# Fitting a nanobody to a Streptomyces SRCR domain-containing protein

A tryptophan sits in a loop of the target, just past a set of strands where glutamates mingle with hydrophobic side chains. This site belongs to an SRCR domain-containing protein from Streptomyces, and the binder facing it is a nanobody. All structures and outcomes here are computed predictions, untested by experiment.

Target sequence: MNESLPVDVADMLAAVLNGGTLVHIALRRQVPHLSVRARCTCGCGTAYFELDTSKMEPAPTGPGTVVAAESQLVTEAGECPGEVLVFTQGGYLSWLEVCSWSDDIEVTLAAACNWLQTRS

Starting nanobody: QWQLVESGGGLVQAGGSLRLSCTASGFIVSDVRNGWYRQTAGNEREWVAWISLTGRTYYADSVKGRFTISRDNAKNTVYLQMNSLKPEDTAVYYCAAKEHRPEHYGLEKYWGQGTPVTVSS

Modelled complex:
């Protein structure tokens, strides 16, 4: 059975792993081999990955847990209700997190795809 | 176990400044996400400021340019510097921390006890 990423995960990874750094280039090579092993129980859409690390090289992030990509979320009204982060462990994609700090605006991974802020 | 303790609140005249502190014990502040919230009587708690794991800072529109969140890892403390205070800033201020637990597929939230701030006209 072919494993494919859910649309919200695939779209967000493509949007935030779009740089020309050696880290982003290496992580993009991992994306076709990812599967989602779980979602956050809160319903936000945070996705935890599974990846067979024996089949590929790690990204040059260094050891441990590293935030490899980060994007501020900005609504059409200009509010910033949260952020999206891509975490790696040992240079391998590990989870994609939606972190919300607003109680008034529902922030899900799907909604976040429409609210991406270009990093300055 | 772990604990967040706020301090620095009090009574101040409009236009004045206060610095709130939030000291953590039982965990390291740079390992988690931190923010400040505030609550007025009869209302829900509202977000004020946030500092990400990477050190990026974010602010509610009502406090932008007046408040600054920062972190001092040597003191295991998060600060909220509040300048140009207005009577509308009167509230109980709460320090918060959030930790995503990938082993449990969940989000943990931690709160301090709160420190009251009163801004008089």
């Amino acid at each position: 059975m072919n494993e494919s990423l859910p649309v919200d995960v695939a779209d967000m990874l493509a949007a935030v792993l779009n740089g020309g750094t050696l880290v982003h280039i290496a992580l993009r090579r991992q994306v076709p081999h990812l599967s989602v092993r779980a979602r956050c129980t809160c319903g936000c859409g945070t996705a935890y990955f599974e990846l067979d690390t024996s089949k590929m090289e790690p990204a040059p992030t260094g050891p441990g847990t590293v935030v490899a990509a980060e994007s501020q979320l900005v609504t059409e009204a200009g509010e910033c209700p949260g952020e999206v982060l891509v975490f790696t462990q040992g240079g391998y994609l590990s989870w994609l997190e939606v972190c919300s700090w607003s109680d008034d605006i529902e922030v899900t991974l799907a909604a976040a795809c429409n609210w991406l802020q270009t990093r300055s | 176990q772990w604990q967040l303790v706020e301090s620095g609140g009090g009574l101040v005249q409009a236009g004045g400044s206060l610095r709130l502190s939030c000291t953590a014990s039982g965990f390291i502040v740079s390992d988690v996400r931190n923010g400040w919230y505030r609550q007025t009587a009869g209302n829900e708690r509202e977000w004020v400021a946030w500092i990400s794991l990477t050190g990026r800072t974010y602010y509610a529109d009502s406090v932008k340019g007046r408040f600054t969140i920062s972190r001092d890892n040597a003191k295991n403390t998060v600060y909220l510097q509040m300048n140009s205070l207005k009577p509308e800033d009167t509230a109980v201020y709460y320090c918060a921390a959030k930790e995503h637990r990938p082993e449990h597929y969940g989000l943990e939230k931690y709160w301090g006890q709160g420190t009251p701030v009163t801004v008089s006209s």

Numbering runs sequentially along each chain and follows no antibody scheme. The tryptophan is the target's W101, surrounded by nanobody residues Y37, W47, W50 and Y58. Of the nanobody's three binding loops, CDR1 meets target E97, CDR2 gathers around target E70, and CDR3 reaches toward target Y48.

Each candidate adds mutations to the template, meaning the best design so far.

## CDR2 and CDR3 on the target's strands

Problem: Is predicted binding to the target diminished in the candidate with S52R and Y105F?

Solution: Yes, greatly. In the template, CDR2's S52 hydrogen-bonds to target E70, and CDR3's Y105 to target R37. With both changed, the nanobody has no reliable placement, and this pair alone cannot tell us which mutation is responsible.

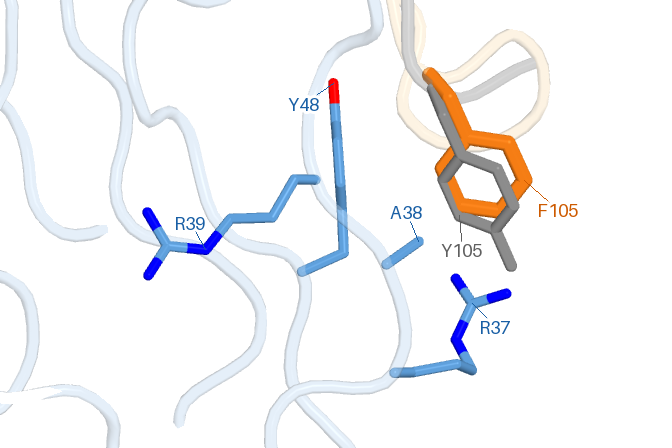
Y105F is shown with the old side chain in gray, the new one in orange, and target R37, A38, R39 and Y48 in blue. The close-ups each come from a single predicted structure, whose polar contacts are dashed; a bond that most other predictions lack is treated as absent in the text.

Problem: Which better describes the candidate with S52R and Y105S: a stronger predicted binder than the template, or a weaker one?

Solution: A much weaker one, again without a dependable pose. Serine lacks the ring that Y105 lays against target A38 and Y48, but S52R is common to both candidates and remains a suspect.

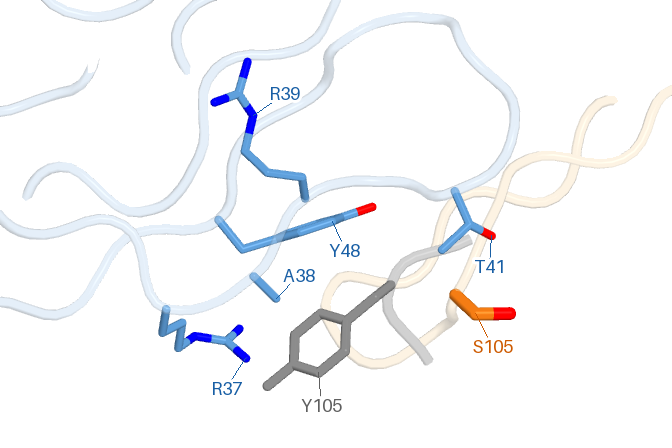
Y105S appears beside target R37, A38, T41 and Y48.

Problem: Can the H100L candidate out-bind the template in the prediction?

Solution: No, it falls short. CDR3's H100 rests against target C40, T46 and E97 and hydrogen-bonds to Y48. Leucine cannot make that bond and settles against the target's hydrophobic F87 and W95. Nanobody K109 gains a salt bridge to target D103, while Y105 loses a backbone hydrogen bond to target T41. Histidine's polar ring may help keep the loop in position.

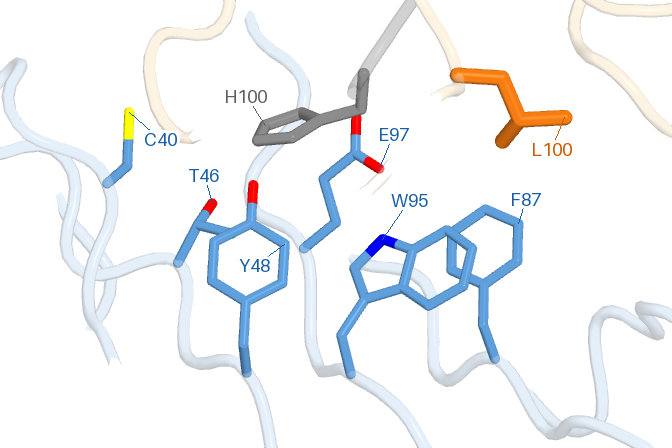
H100L is drawn among target C40, T46, Y48, F87, W95 and E97.

Problem: Does S52I diminish modelled binding?

Solution: Yes, severely, and no convincing complex emerges. Isoleucine removes the hydroxyl that bonds to target E70. A branched hydrocarbon is probably both too bulky and too nonpolar for this spot beside a carboxylate.

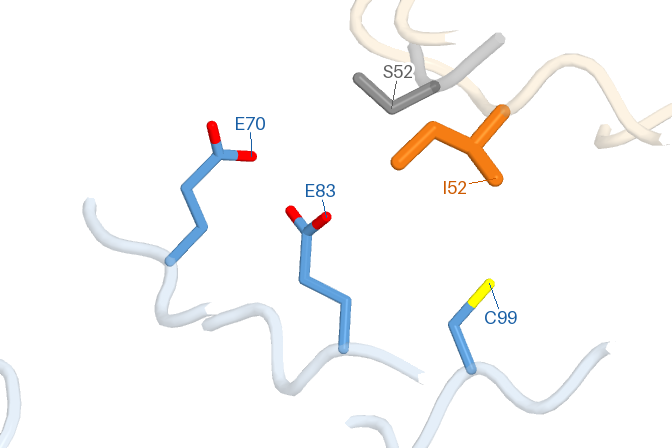
S52I is shown with target E70, E83 and C99.

## Facing the target's glutamates

Problem: Is the candidate with R33K and R101G expected to bind more strongly than the template, or more weakly?

Solution: Far more weakly, with its position on the target uncertain. CDR1's R33 forms a salt bridge with target E97 and lies against C99, whereas CDR3's R101 only grazes target Y48. Lysine keeps the charge but lacks arginine's flat, hydrogen-bonding tip, and glycine makes a loop more flexible. Either change could matter.

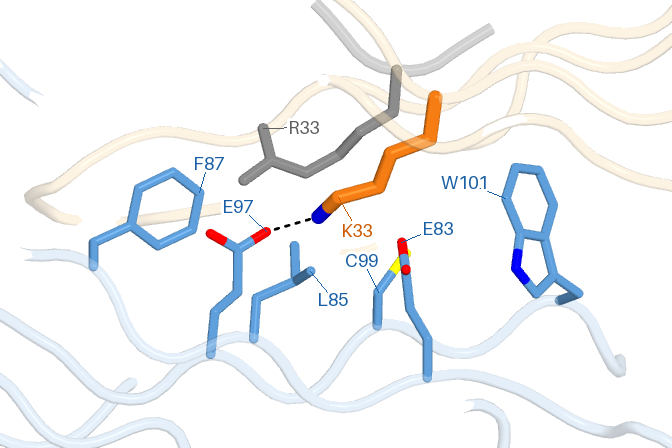
R33K appears with target E83, L85, E97 and C99.

Problem: Can the R56D candidate beat the template's predicted binding?

Solution: No, it falls far short and finds no trustworthy pose. CDR2's R56 makes a salt bridge with target E70 while leaning on the like-charged target R119. Aspartate would bring negative charge close to E70 and offer little surface for packing, which plausibly explains the loss.

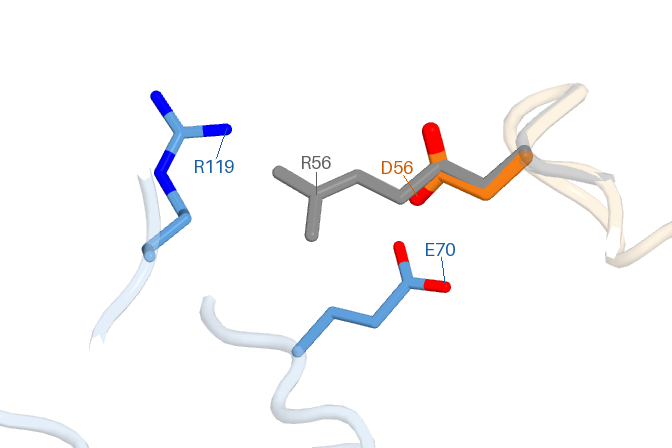
R56D, laid onto the template's pose, is shown near target E70 and R119.

Problem: Is computed binding diminished in the R56F candidate?

Solution: No, it is about the same, and the template stays. Phenylalanine gives up the salt bridge but lies against target E70 and R119, with no charge to repel the latter. Position 56 therefore seems able to do without a positive charge when a large neutral side chain takes over.

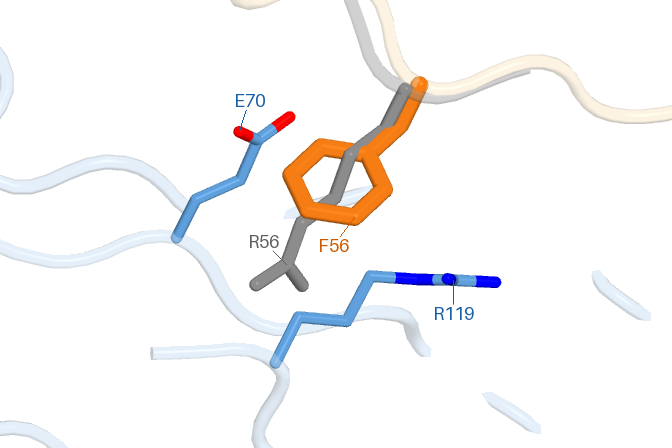
R56F is drawn with target E70 and R119.

Problem: Does S52R alone make a stronger predicted binder than the template, or a weaker one?

Solution: A far weaker one, with no reliable placement. Arginine might look like a natural partner for target E70, yet it fares as isoleucine does, suggesting that the site needs serine's small size or its short-range hydrogen bond. This mutation could account for both earlier double mutants, so they say little about position 105.

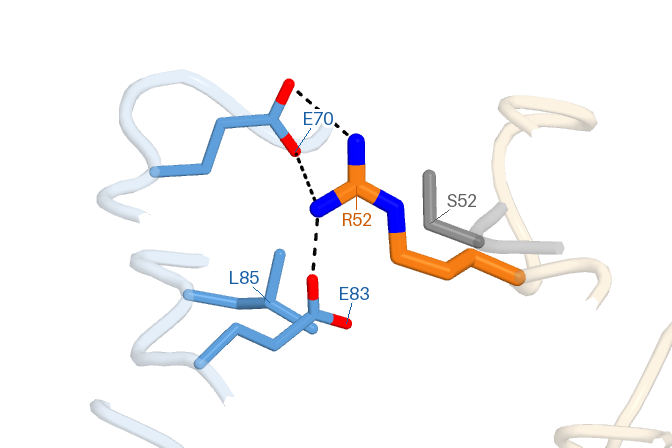
S52R appears beside target E70, E83 and L85.

## Around the target's aromatic residues

Problem: Can the candidate with P102L and G106L be expected to out-bind the template?

Solution: No, it falls well short, and its pose is unresolved. In CDR3, P102 nestles against target Y48 and W95, while G106 skims target C40, T41 and Y48. Proline restricts a backbone and glycine permits unusual turns, so replacing both may reshape the loop. Their separate effects are unknown.

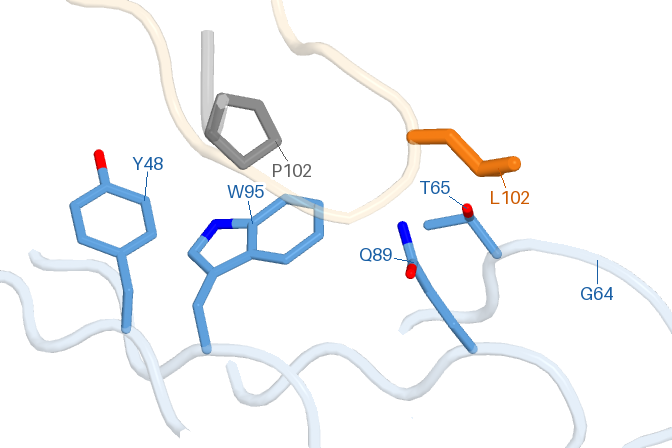
P102L, overlaid on the template's pose, is shown with target Y48, T65, Q89 and W95.

Problem: Is predicted binding diminished in the W50T candidate?

Solution: Yes, sharply, leaving no credible pose. CDR2's W50 presses against target C99 and W101. Threonine is probably too small to replace that broad aromatic surface beside the target's tryptophan.

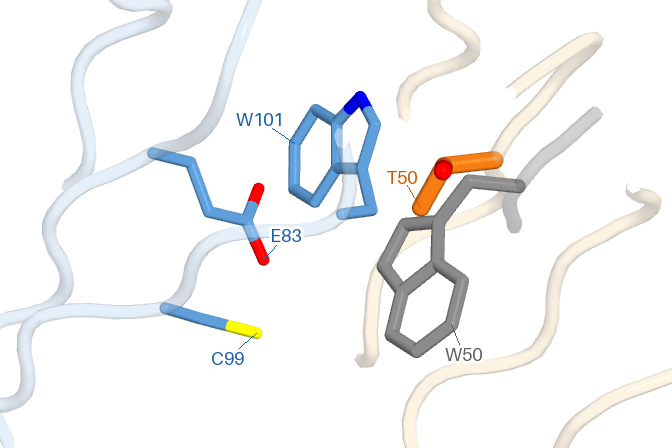
W50T is drawn with target E83, C99 and W101.

Problem: Which better describes Y105F on its own: a stronger modelled binder than the template, or a weaker one?

Solution: A stronger binder, and it becomes the template. The ring stays against target A38 and Y48, and the backbone-to-backbone hydrogen bond with T41 survives. The hydrogen bond to target R37 gives way to packing against that residue, suggesting that the ring matters more here than its hydroxyl.

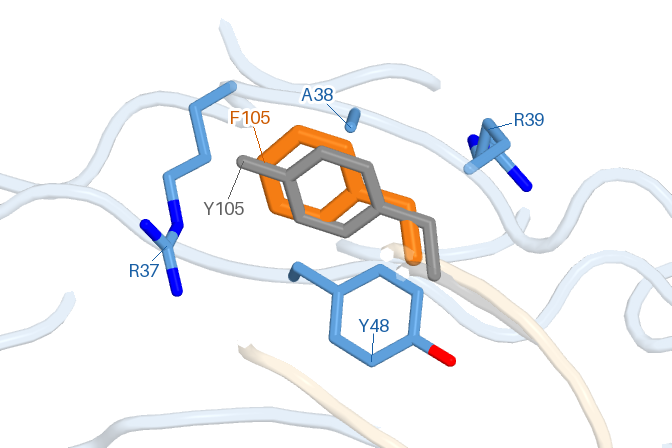
Y105F appears among target R37, A38, R39 and Y48.

Problem: Can the H100W candidate out-bind this template in the prediction?

Solution: No, it falls far short. H100 here touches target C40 and hydrogen-bonds to T46 and E97. Tryptophan leaves these for target T65, F87 and W95, and nanobody F105 loses its contact with target R37 and its backbone bond to T41. As with leucine, a more hydrophobic side chain appears to draw CDR3 out of position.

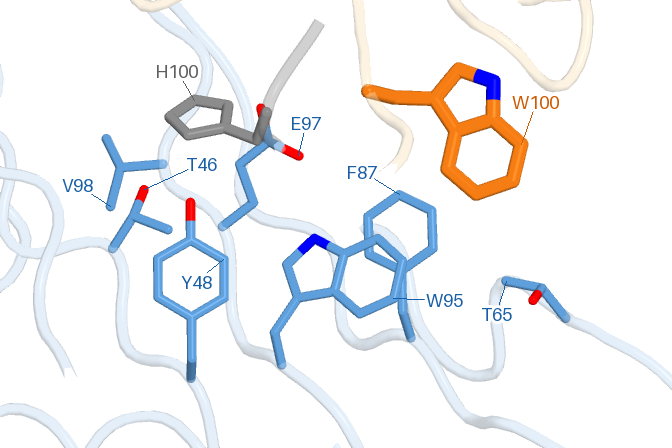
H100W is shown with target T46, T65, F87, W95 and E97.

Problem: Does L53Y diminish predicted binding?

Solution: No, it enhances it, and L53Y joins Y105F in the template. CDR2's leucine contacts target F87, while tyrosine keeps that contact and also reaches V67. The larger ring probably covers this hydrophobic patch more fully.

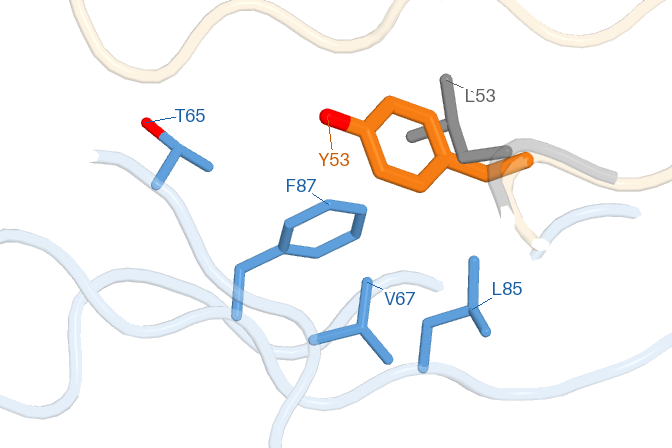
L53Y is drawn beside target T65, V67, L85 and F87.

## CDR1 and the middle of CDR3

Problem: Is the R33Y candidate a stronger computed binder than the template, or a weaker one?

Solution: A weaker one. Tyrosine keeps contact with target E97 and C99 and adds L85, but the E97 salt bridge becomes a hydrogen bond. Elsewhere, nanobody S52 gains hydrogen bonds to target E70 and E83, while R56 loses its salt bridge and H100 slips off target C40 and T46. The added contacts apparently do not repay these losses.

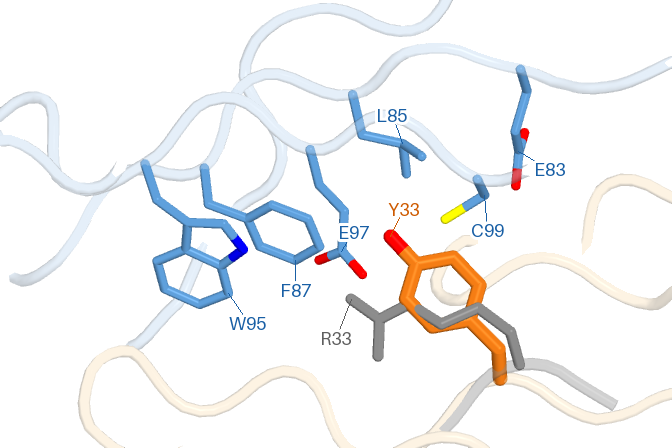
R33Y appears with target E83, L85, E97 and C99.

Problem: Can the candidate with F105T and G106S surpass the template's modelled binding?

Solution: No, it trails by a wide margin and has no dependable pose. Threonine removes the ring lying on target R37, A38 and Y48, and serine adds a side chain where glycine lightly brushes the target. Losing the ring is a plausible cause, though the mutations are not separated.

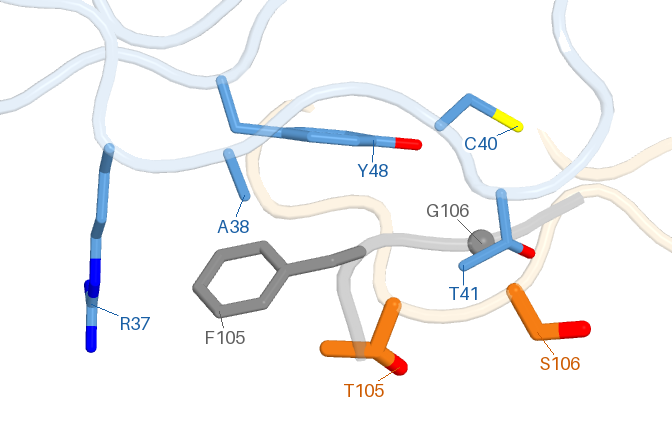
F105T and G106S, laid onto the template's pose, are shown with target R37, A38, C40, T41 and Y48.

Problem: Is predicted binding diminished in the candidate with F105Y and G106I?

Solution: No, it is enhanced, and both mutations enter the template, returning position 105 to tyrosine. Y105 rests on target A38 and Y48 and shares a backbone hydrogen bond with T41, while I106 packs against target C40, which glycine hardly reaches. Nanobody S52 and H100 gain hydrogen bonds to target E70 and Y48, respectively, although R56 loses its salt bridge and H100 leaves target C40 and T46. Isoleucine's packing is an attractive explanation, but the gain belongs to the pair.

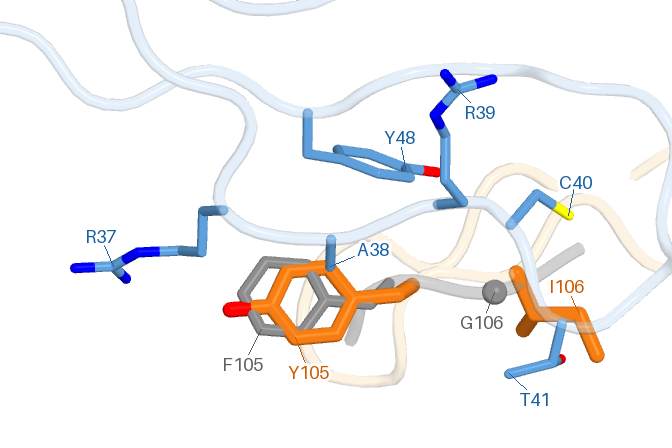
F105Y and G106I are drawn with target R37, A38, C40, T41 and Y48.

Problem: On this template, does R33Y give a stronger predicted binder or a weaker one?

Solution: A much weaker one. Tyrosine again trades the salt bridge with target E97 for a hydrogen bond and contact with L85. Nanobody S52 and H100 pick up hydrogen bonds, while Y58 loses touch with target C80. A loss on two templates suggests that arginine's pairing with E97 is worth more than the extra contacts.

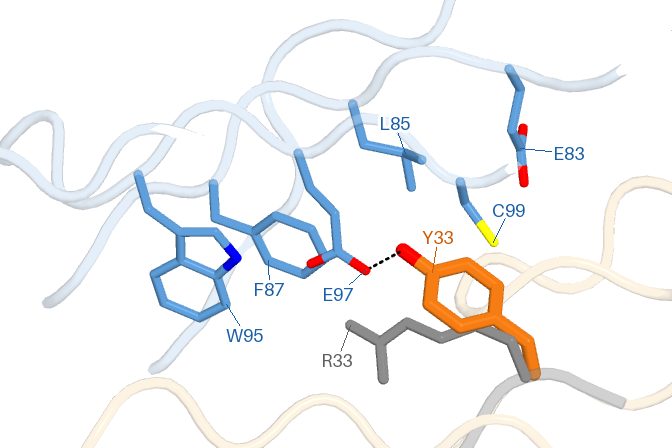
R33Y is shown among target E83, L85, W95, E97 and C99.

Problem: Can the Y105W candidate be expected to out-bind the template?

Solution: No, it falls far short. The local contacts do not explain why, since tryptophan keeps target A38, Y48 and the backbone bond to T41. Farther away, nanobody R33 and H100 gain contacts, but W50, S52 and Y58 lose interactions with target C99, E70 and E83, respectively. The larger ring may shift the nanobody at CDR2's expense.

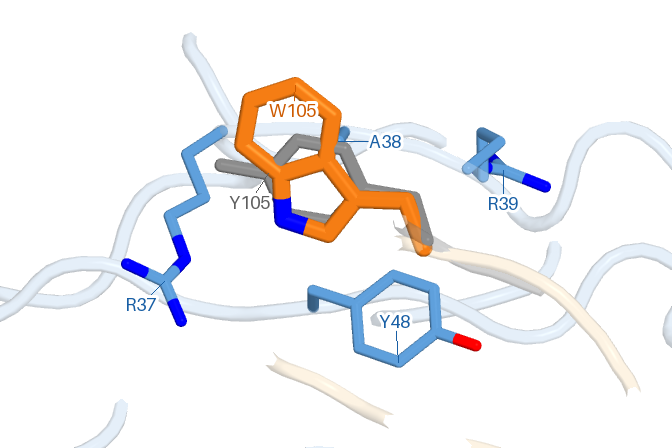
Y105W appears beside target R37, A38, R39 and Y48.

## The whole interface

The best design is the candidate made by F105Y and G106I. Because position 105 has reverted, it differs from the start only by L53Y and G106I. It is predicted to bind far better than the starting nanobody, with a confidently modelled interface.

Final nanobody: QWQLVESGGGLVQAGGSLRLSCTASGFIVSDVRNGWYRQTAGNEREWVAWISYTGRTYYADSVKGRFTISRDNAKNTVYLQMNSLKPEDTAVYYCAAKEHRPEHYILEKYWGQGTPVTVSS

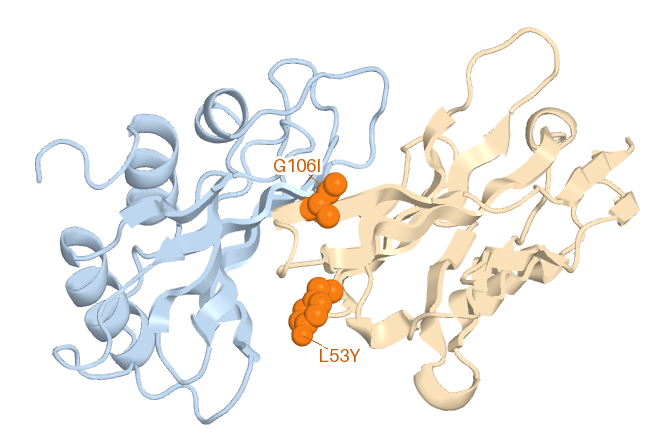
The final complex shows the target in pale blue, the nanobody in pale orange, and the side chains changed by L53Y and G106I as orange spheres.

The predictions favor an aromatic surround for target W101, supplied by nanobody Y37, W47, W50 and Y58, and they disfavor shrinking W50. They also favor arginine at nanobody position 33, paired with target E97. In CDR2, small hydroxyl-bearing S52 and T54 bond to target E70, and tyrosine at 53 covers target V67 and F87. Position 56 accepts arginine or phenylalanine.

In CDR3, the preferred arrangement has histidine at 100, a phenylalanine or tyrosine ring at 105 over target A38 and Y48, and, alongside Y105, isoleucine at 106 against target C40.

The predictions argue against bulk at nanobody position 52, aspartate at 56, tyrosine at 33, leucine or tryptophan at 100, and tryptophan at 105. Overall, they favor adding packing at the target's V67 and C40 while preserving the salt bridge to its E97 and the small polar partners of its E70.